Q: What is the starting design, and how does it sit on its target?

A: It is an antibody Fv against a homeobox-domain-containing protein from Conidiobolus coronatus.

Target: MNGRLRSRSQSKSFLPRRKRVTTKQLQVLNEQFKKNPFPSIEQRSKLSDILDISAKSIQIWFQNKRQTIRNNY

Starting Fv: VH: EVQLQQSGAELVKPGASVKISCKASGYTSPYDIMNWVKQSRGKSLEWIGYIYLKSDATNYNQRFKGKATLTVDKSSSTAYIQLNSLTSEDSAVYYCARLNILYYDGLDYWGQGTSVTVSS VL: DIVMTQTTSSLSASLGDRVTISCRASQDINNTLNWYQQKPDGTVKLLLYYTSNLASGVPSRFSGSGSGTDYSLTISNLEPEDIATYYCQQLLDVPMTFGGGTKLEIK

This is the structural model for those sequences.
């Protein structure tokens, strides 16, 4: 879990919480982004299986990563 | 500021292959993604695929797998598309177009187009 | 593949008019839609990216809007240099498909 323990238990019952990418998951995503910043359907499906992250979330992650690089450049 | 200069028109026979070049000049970057686009006479633009200069990774429209091969020569800043086993349906203008992930998700510079005519 | 549809293939308008060109995607493309202008000589340039952002050097009379599956390009105060064919393109997924184009003519 990326982030501080400060907020996990404080404001909510046991309802769905936003799941953060782990450091290992992020490393894999960053390595794949360096290779190909527009993932194909096949690439997203493979990453989804490896990372246990939905293919849709991976698509959004790549979009957000491209935007983040632009904002920091 | 970025210019993409494509090789000249091609007139070829069915079954032949052609290789079209696209030379980039001006500000170029390893974050460039070179896209290729086909336009048959009087028809829309059709995305063929791209090659990412940083990694040599490619993505192809499934309709062009086996037809098109994308390569790049980084030392000359030149991208290539090779079209194989040509038929009259391959007659079109072929454009290269650049995307740089540091600027926009958009094809911001285009080559002048290369006409390929496959005859008789 | 995501299919991009421009139902109007040809459009005639007078100088100074406001024109709107429509583009529909076969599925939600999350505003990842670009517009291109192709001049009669074949020259192509990027007009708008991510639905509504103007590319460098594009006059402010060009604007874009939309969300989900429905998008549009608006040209206010039509000028002679706006004679062109306009294409939408989605970049959400590979293949990065184009619409069929809308040819704009000045009458």
């Amino acid at each position: 879990m990326n982030g501080r323990l400060r907020s996990r238990s404080q404001s909510k019952s046991f309802l769905p919480r936003r799941k953060r990418v782990t450091t290992k998951q992020l490393q894999v995503l960053n390595e794949q982004f360096k290779k190909n910043p527009f993932p194909s359907i096949e690439q997203r499906s493979k990453l989804s299986d490896i990372l246990d992250i939905s293919a849709k979330s991976i698509q959004i992650w790549f979009q957000n990563k491209r935007q983040t690089i632009r904002n920091n450049y | 500021e970025v210019q993409l200069q494509q090789s000249g028109a091609e007139l070829v026979k069915p079954g032949a292959s052609v290789k079209i070049s696209c030379k980039a000049s001006g500000y170029t970057s390893p974050y460039d993604i070179m896209n290729w686009v086909k336009q048959s006479r009087g028809k829309s633009l059709e995305w063929i695929g791209y090659i990412y200069l940083k990694s040599d990774a490619t993505n192809y429209n499934q309709r062009f797998k086996g037809k098109a091969t994308l390569t790049v020569d980084k030392s000359s800043s030149t991208a290539y598309i090779q079209l194989n086993s040509l038929t009259s349906e391959d007659s079109a203008v072929y454009y290269c177009a650049r995307l740089n992930i540091l600027y926009y998700d958009g094809l911001d510079y285009w080559g002048q187009g290369t006409s390929v005519t496959v005859s008789s | 593949d995501i299919v991009m549809t421009q139902t109007t293939s040809s459009l005639s308008a007078s100088l100074g008019d406001r024109v709107t060109i429509s583009c529909r995607a076969s599925q939600d493309i999350n505003n990842t839609l670009n517009w291109y202008q192709q001049k009669p000589d074949g020259t192509v340039k990027l007009l708008l990216y991510y639905t509504s952002n103007l590319a460098s050097g594009v006059p402010s009379r060009f604007s874009g809007s939309g969300s989900g599956t429905d998008y549009s390009l608006t040209i206010s105060n039509l000028e002679p240099e706006d004679i062109a064919t306009y294409y939408c393109q989605q970049l959400l997924d590979v293949p990065m498909t184009f619409g069929g184009g809308t040819k704009l003519e000045i009458k």

Numbering runs sequentially along each chain. All structures and binding effects described here are computed, not measured.

The heavy-chain loops gather around target K35, N36, P37 and F38, with CDR-H3 also reaching target R66, R70 and Y73. Light-chain CDR-L3 meets target F38, I41, R44 and Q59. Each round alters the parent, the best design up to that point.

Q: What does heavy-chain D105L do?

A: D105 lies against target F38 and forms salt bridges with R66 and R70. With leucine, predicted affinity rises, and this variant becomes the parent. L105 makes no lasting target contact, but heavy-chain Y104 now rests on F38 and hydrogen-bonds to R66, while heavy-chain I101 loses F33 and R70. The rearranged loop may be worth more than the salt bridges, which carry a cost in shedding water.

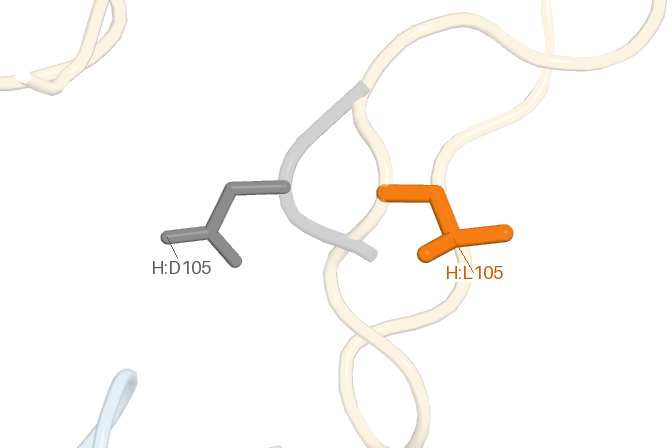
Heavy-chain D105L, with the old binder laid onto the new pose and no target residue near enough to draw; close-ups show old side chains in gray, new ones in orange and target residues in blue. Here and below, any dashes link polar atoms that lie close in one sampled model; the description keeps to bonds found in a majority of the models.

Q: And light-chain L92D?

A: L92 contacts target Q63, and its backbone hydrogen-bonds to R66. The variant is expected to be a much weaker binder. It cannot be placed reliably on the target, so any reason is tentative, but the site may need leucine's nonpolar shape.

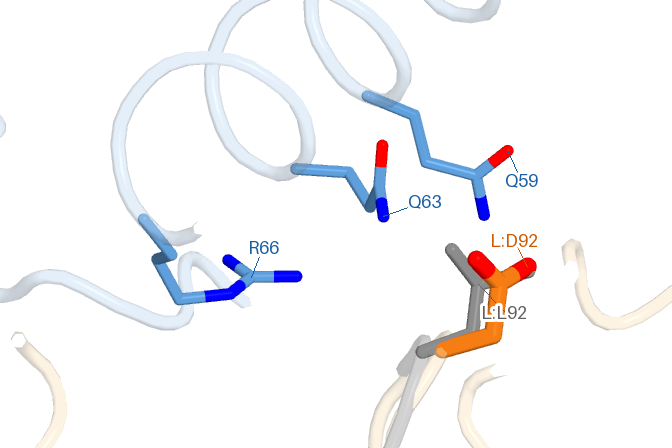
Light-chain L92D laid onto the parent's pose, with target Q59, Q63 and R66.

Q: Light-chain L91 only grazes target F38 and R66. What happens with L91Y?

A: The substitution is predicted to impair binding. Tyrosine does settle against F38, but heavy-chain I101 and Y104 lose that ring, and heavy-chain I33 loses target P37. Despite new contacts with R66 and Q63 elsewhere, the added bulk seems to displace more useful packing.

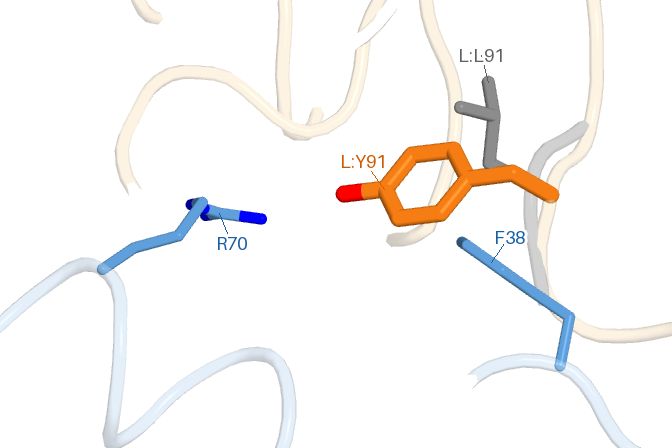
Light-chain L91Y, with target F38 and R70.

Q: What about heavy-chain Y104S?

A: Y104 spans target F38, R66, Q67 and R70, hydrogen-bonding to R66 and, through its backbone, to R70. Predicted affinity falls. Serine just brushes R70, and the loop's contacts change: heavy-chain I101 trades F38 and R66 for F33, while heavy-chain L102 and Y103 gain contacts with I69 and Y73. With so much changing, the drop cannot be pinned on the missing ring alone.

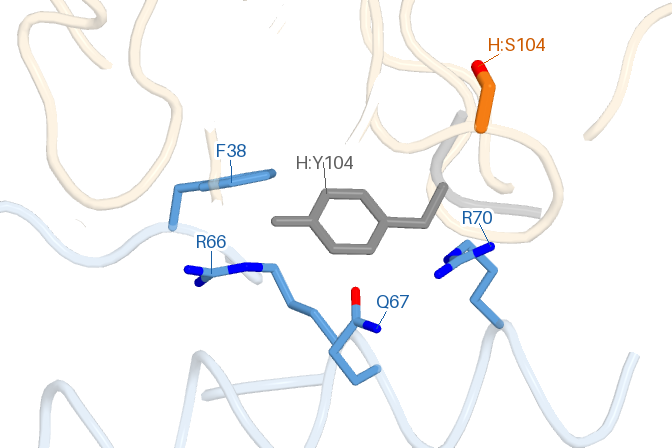
Heavy-chain Y104S, with target F38, R66, Q67 and R70.

Q: How does heavy-chain L99Y fare?

A: L99 sits against target F38. With tyrosine there, predicted affinity falls sharply, and no dependable pose emerges. The space around F38 is plausibly too tight for the larger side chain.

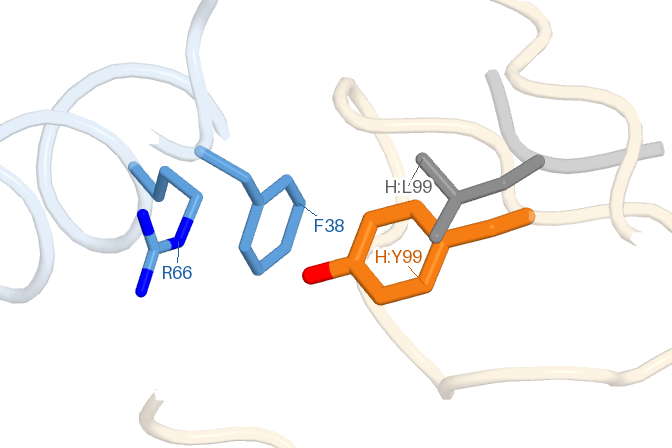
Heavy-chain L99Y, with target F38 and R66.

Q: What comes of heavy-chain Y52Q + L102I?

A: Y52 covers target K35 and P37, and L102 touches Y73. The pair is predicted to impair binding severely. The pose shifts: Q52 keeps K35 and hydrogen-bonds to the K34 backbone but leaves P37, and I102 only skims I69. Heavy-chain S55 also loses its hydrogen bond to K35. Aromatic rings pack well on proline, so removing Y52 may matter, but the two effects cannot be separated.

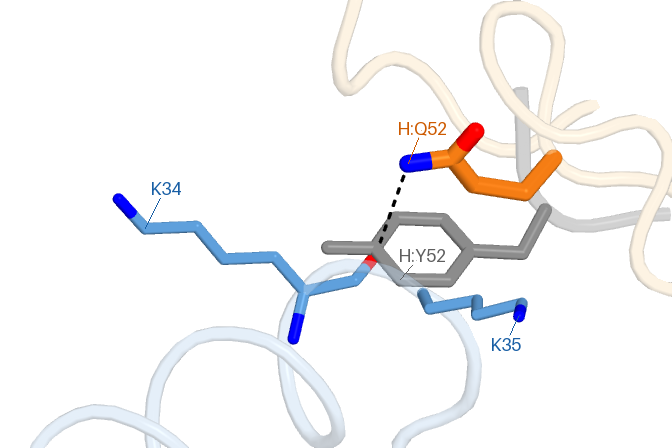
Heavy-chain Y52Q, with the old binder laid onto the new pose, beside target K34 and K35.

Q: Heavy-chain L102 and Y103 both lean on target Y73. What does L102V + Y103N do?

A: This variant is expected to be a weaker binder. V102 still reaches Y73, whereas N103 leaves it and lies at the edge of R70. The lost aromatic contact is a likely cause, though neither substitution is tested alone.

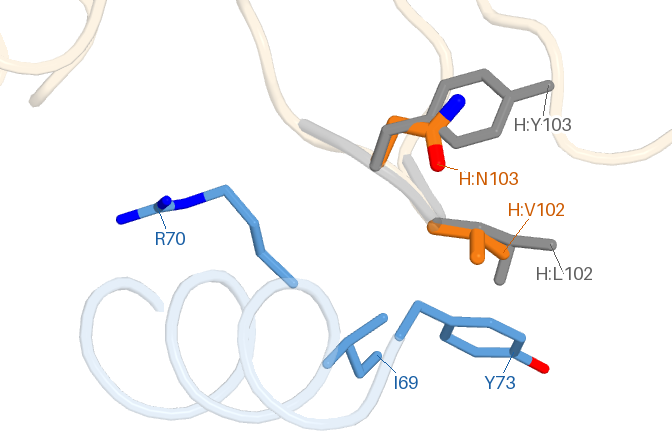
Heavy-chain L102V + Y103N, with target I69, R70 and Y73.

Q: What about light-chain L92Y?

A: This again replaces the leucine that contacts target Q63 and bonds to R66 through its backbone. Predicted affinity falls steeply, and the binding pose is uncertain. Since both a small acid and a large aromatic fare badly, the position appears to favor leucine's size and shape.

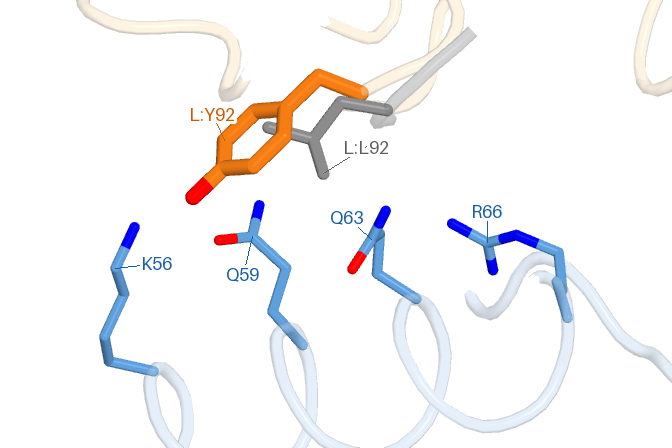
Light-chain L92Y laid onto the parent's pose, with target K56, Q59, Q63 and R66.

Q: And light-chain D93Q?

A: D93 forms a salt bridge with target R44 and a hydrogen bond with Q59. Glutamine is predicted to impair binding greatly. It hydrogen-bonds to both residues but has no charge to pair with R44, which suggests that the charge matters here. Heavy-chain I101 also slips off F38 and R66.

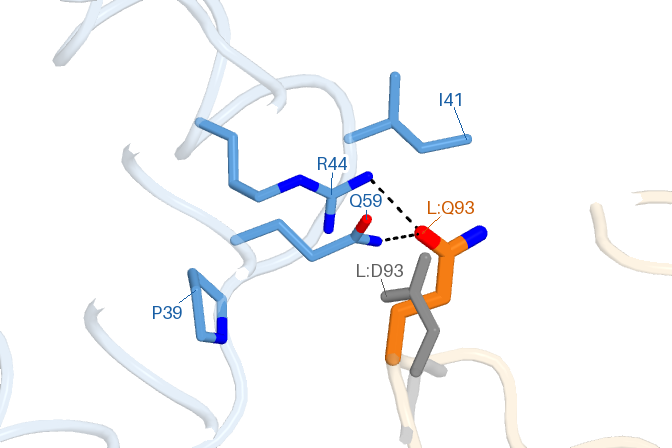
Light-chain D93Q, with target P39, I41, R44 and Q59.

Q: What does heavy-chain I33L + L102Q do?

A: I33 rests on target P37 and F38, and L102 on Y73. The variant is expected to be a stronger binder and becomes the parent. Both new residues keep those partners, and light-chain V94 gains a contact with F38. A subtly better fit around that ring is possible, but neither substitution can be credited individually.

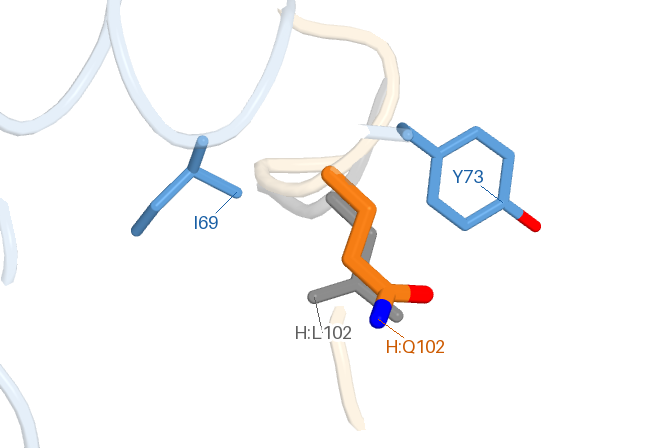
Heavy-chain L102Q, with target I69 and Y73.

Q: Heavy-chain I101 now contacts target P37, F38 and R66. How does I101Y fare?

A: Predicted affinity falls. Tyrosine finds no stable partner, heavy-chain Y104 loses F38 and its hydrogen bond to R66, and heavy-chain Q102 leaves Y73. The ring probably does not fit where isoleucine does, and a new salt bridge from heavy-chain K65 to target E42 is apparently not enough to compensate.

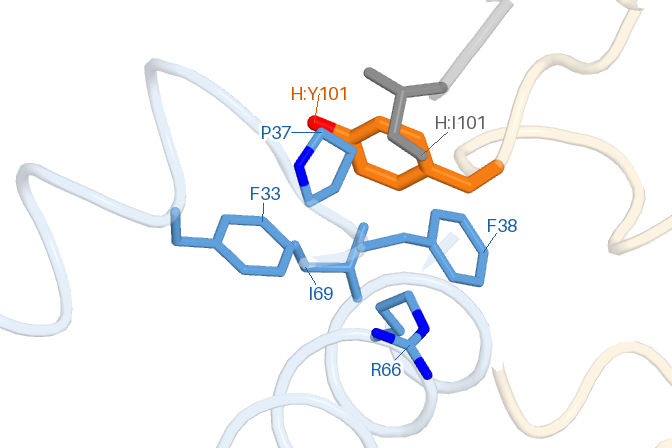
Heavy-chain I101Y, with target F33, P37, F38, R66 and I69.

Q: What about heavy-chain S55A + light-chain Y49F?

A: S55 touches target K35 and hydrogen-bonds to its backbone, while Y49, a framework residue, lies against R70. Removing both hydroxyls is predicted to impair binding. The new residues keep their packing, but the hydrogen bond disappears and heavy-chain A57 loses N36. That points toward S55A without isolating it.

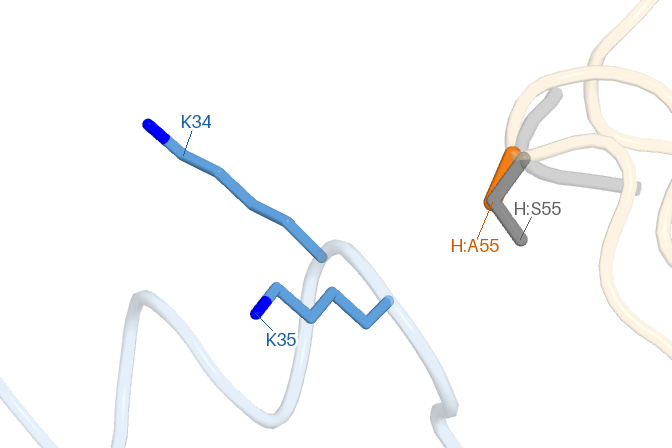
Heavy-chain S55A, with target K34 and K35.

Q: Light-chain M96 touches target F38. What happens with M96L?

A: Predicted affinity is essentially unchanged, and the parent keeps methionine. Leucine makes the same contact, so a nonpolar side chain of similar size seems sufficient.

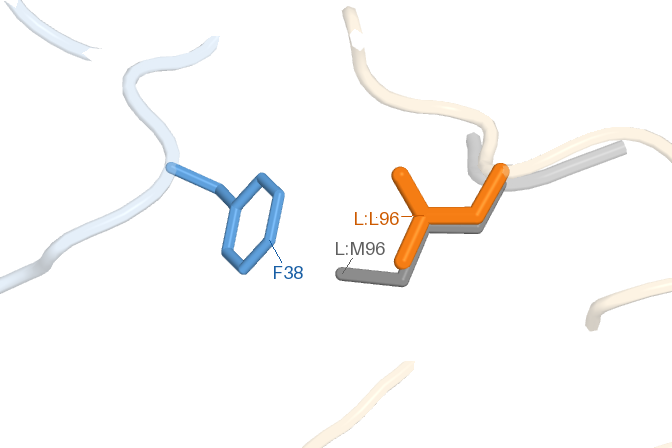
Light-chain M96L, with target F38.

Q: And light-chain M96K?

A: With lysine replacing the methionine beside target F38, the design is expected to be a far weaker binder. No trustworthy pose is found. Lysine is similar in length, so the likely problem is burying a charge in nonpolar surroundings.

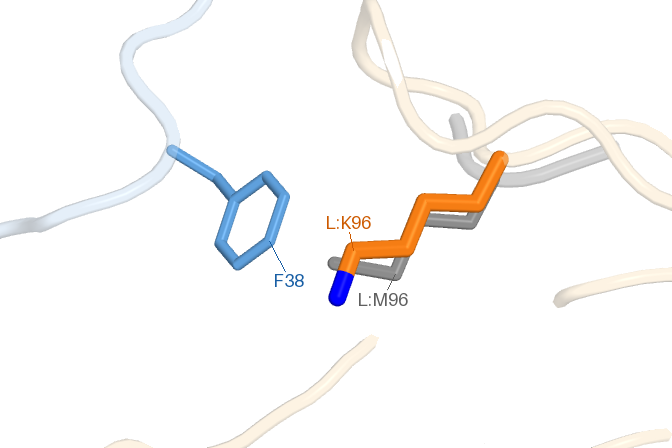
Light-chain M96K, with target F38.

Q: What does light-chain N30L do?

A: N30 has only a glancing contact with target Q63. Leucine is predicted to improve binding, and the substitution joins the parent. It lightly touches I60 as well as Q63. A nonpolar neighbor may suit I60, but such faint contacts do not fully explain the gain.

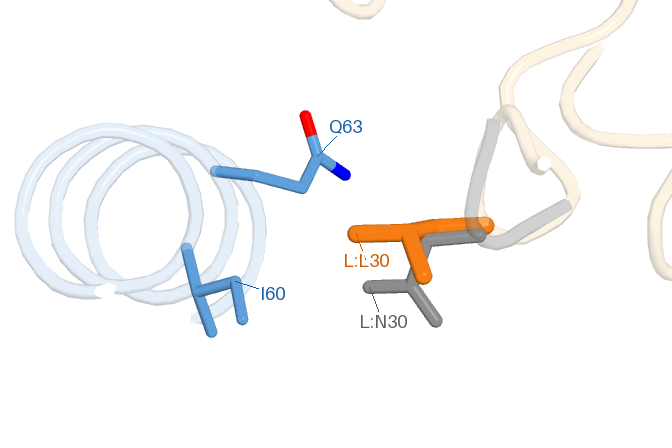
Light-chain N30L, with target I60 and Q63.

Q: How does heavy-chain Y50Q + Y52L fare?

A: Y50 lies against target F38 and hydrogen-bonds to its backbone and to N36, while Y52 covers K35 and P37. Predicted affinity falls. Both replacements make only marginal contact, heavy-chain S55 loses K35, and heavy-chain L33 loses P37, although heavy-chain N59 picks up a bond to N36. The tyrosines probably brace this target loop, in shares that remain unknown.

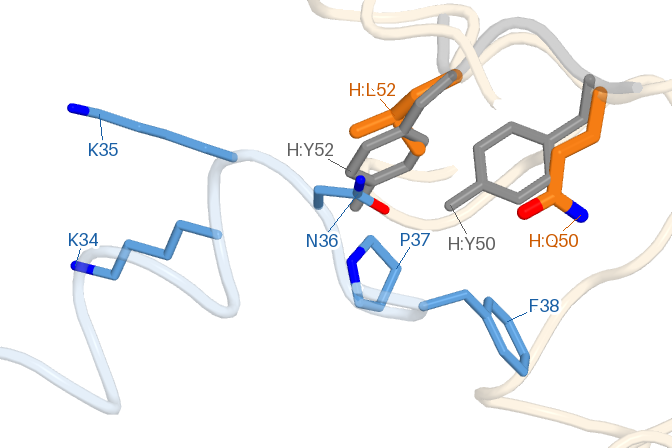
Heavy-chain Y50Q + Y52L, with target K34, K35, N36, P37 and F38.

Q: What about heavy-chain Y104T?

A: In this parent, Y104 contacts target F38, Q63, R66, Q67 and R70, hydrogen-bonding to Q63, R66 and R70. Predicted affinity stays about level, and the parent keeps tyrosine. Threonine scarcely reaches R70, but heavy-chain L105 moves onto R66 and R70, perhaps compensating. Serine lowers predicted affinity in an earlier parent, so the difference could reflect either threonine's extra methyl or the changed background. The ring itself appears replaceable.

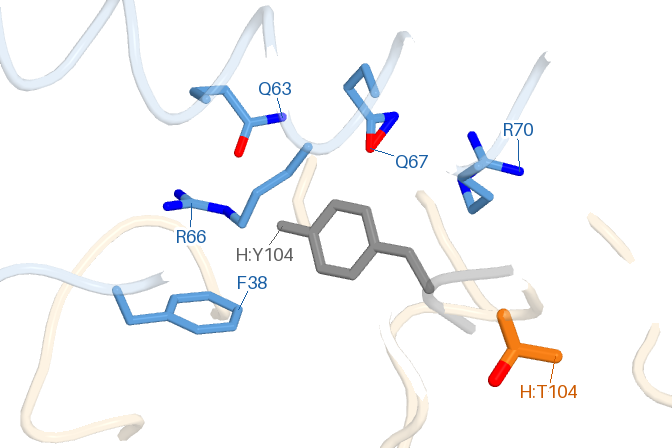
Heavy-chain Y104T, with target F38, Q63, R66, Q67 and R70.

Q: Which design is best overall?

A: The one carrying heavy-chain I33L + L102Q + D105L and light-chain N30L. It is expected to be a much stronger binder than the starting design, and its interface is modelled with confidence.

Final Fv: VH: EVQLQQSGAELVKPGASVKISCKASGYTSPYDLMNWVKQSRGKSLEWIGYIYLKSDATNYNQRFKGKATLTVDKSSSTAYIQLNSLTSEDSAVYYCARLNIQYYLGLDYWGQGTSVTVSS VL: DIVMTQTTSSLSASLGDRVTISCRASQDILNTLNWYQQKPDGTVKLLLYYTSNLASGVPSRFSGSGSGTDYSLTISNLEPEDIATYYCQQLLDVPMTFGGGTKLEIK

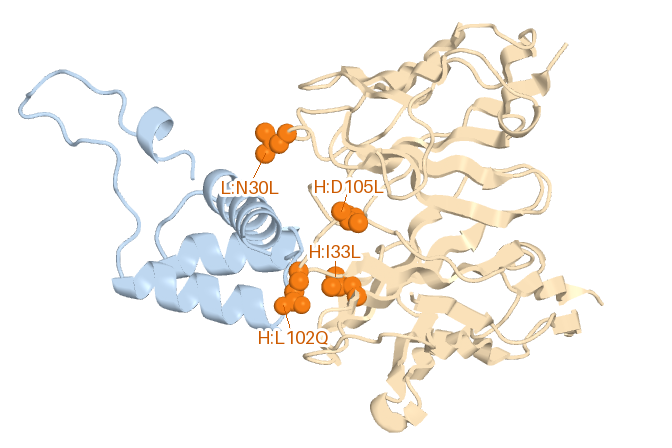
The whole final complex, with the target in pale blue, the binder in pale orange and side chains that differ from the start as orange spheres.

Q: What does this target want from a binder?

A: The predictions favor a snug, largely aliphatic pocket around target F38, built from heavy-chain L33, L99 and I101 and methionine or leucine at light-chain 96. They disfavor tyrosine at heavy-chain 99 or 101 or light-chain 91, and lysine at light-chain 96.

Along target K35 to F38, they favor keeping the rings of heavy-chain Y50 and Y52 and the hydroxyl of S55, and at target Y73 the ring of heavy-chain Y103, though all of that evidence comes from paired substitutions. On the light chain, they favor an acid at 93 facing target R44, leucine rather than aspartate or tyrosine at 92 beside Q63, and leucine at 30 near I60.

Target R66 and R70 do not appear to need an acidic partner, since leucine is favored over aspartate at heavy-chain 105. Heavy-chain 104 accepts tyrosine or threonine, so a residue's many contacts do not by themselves show how much it adds to predicted affinity.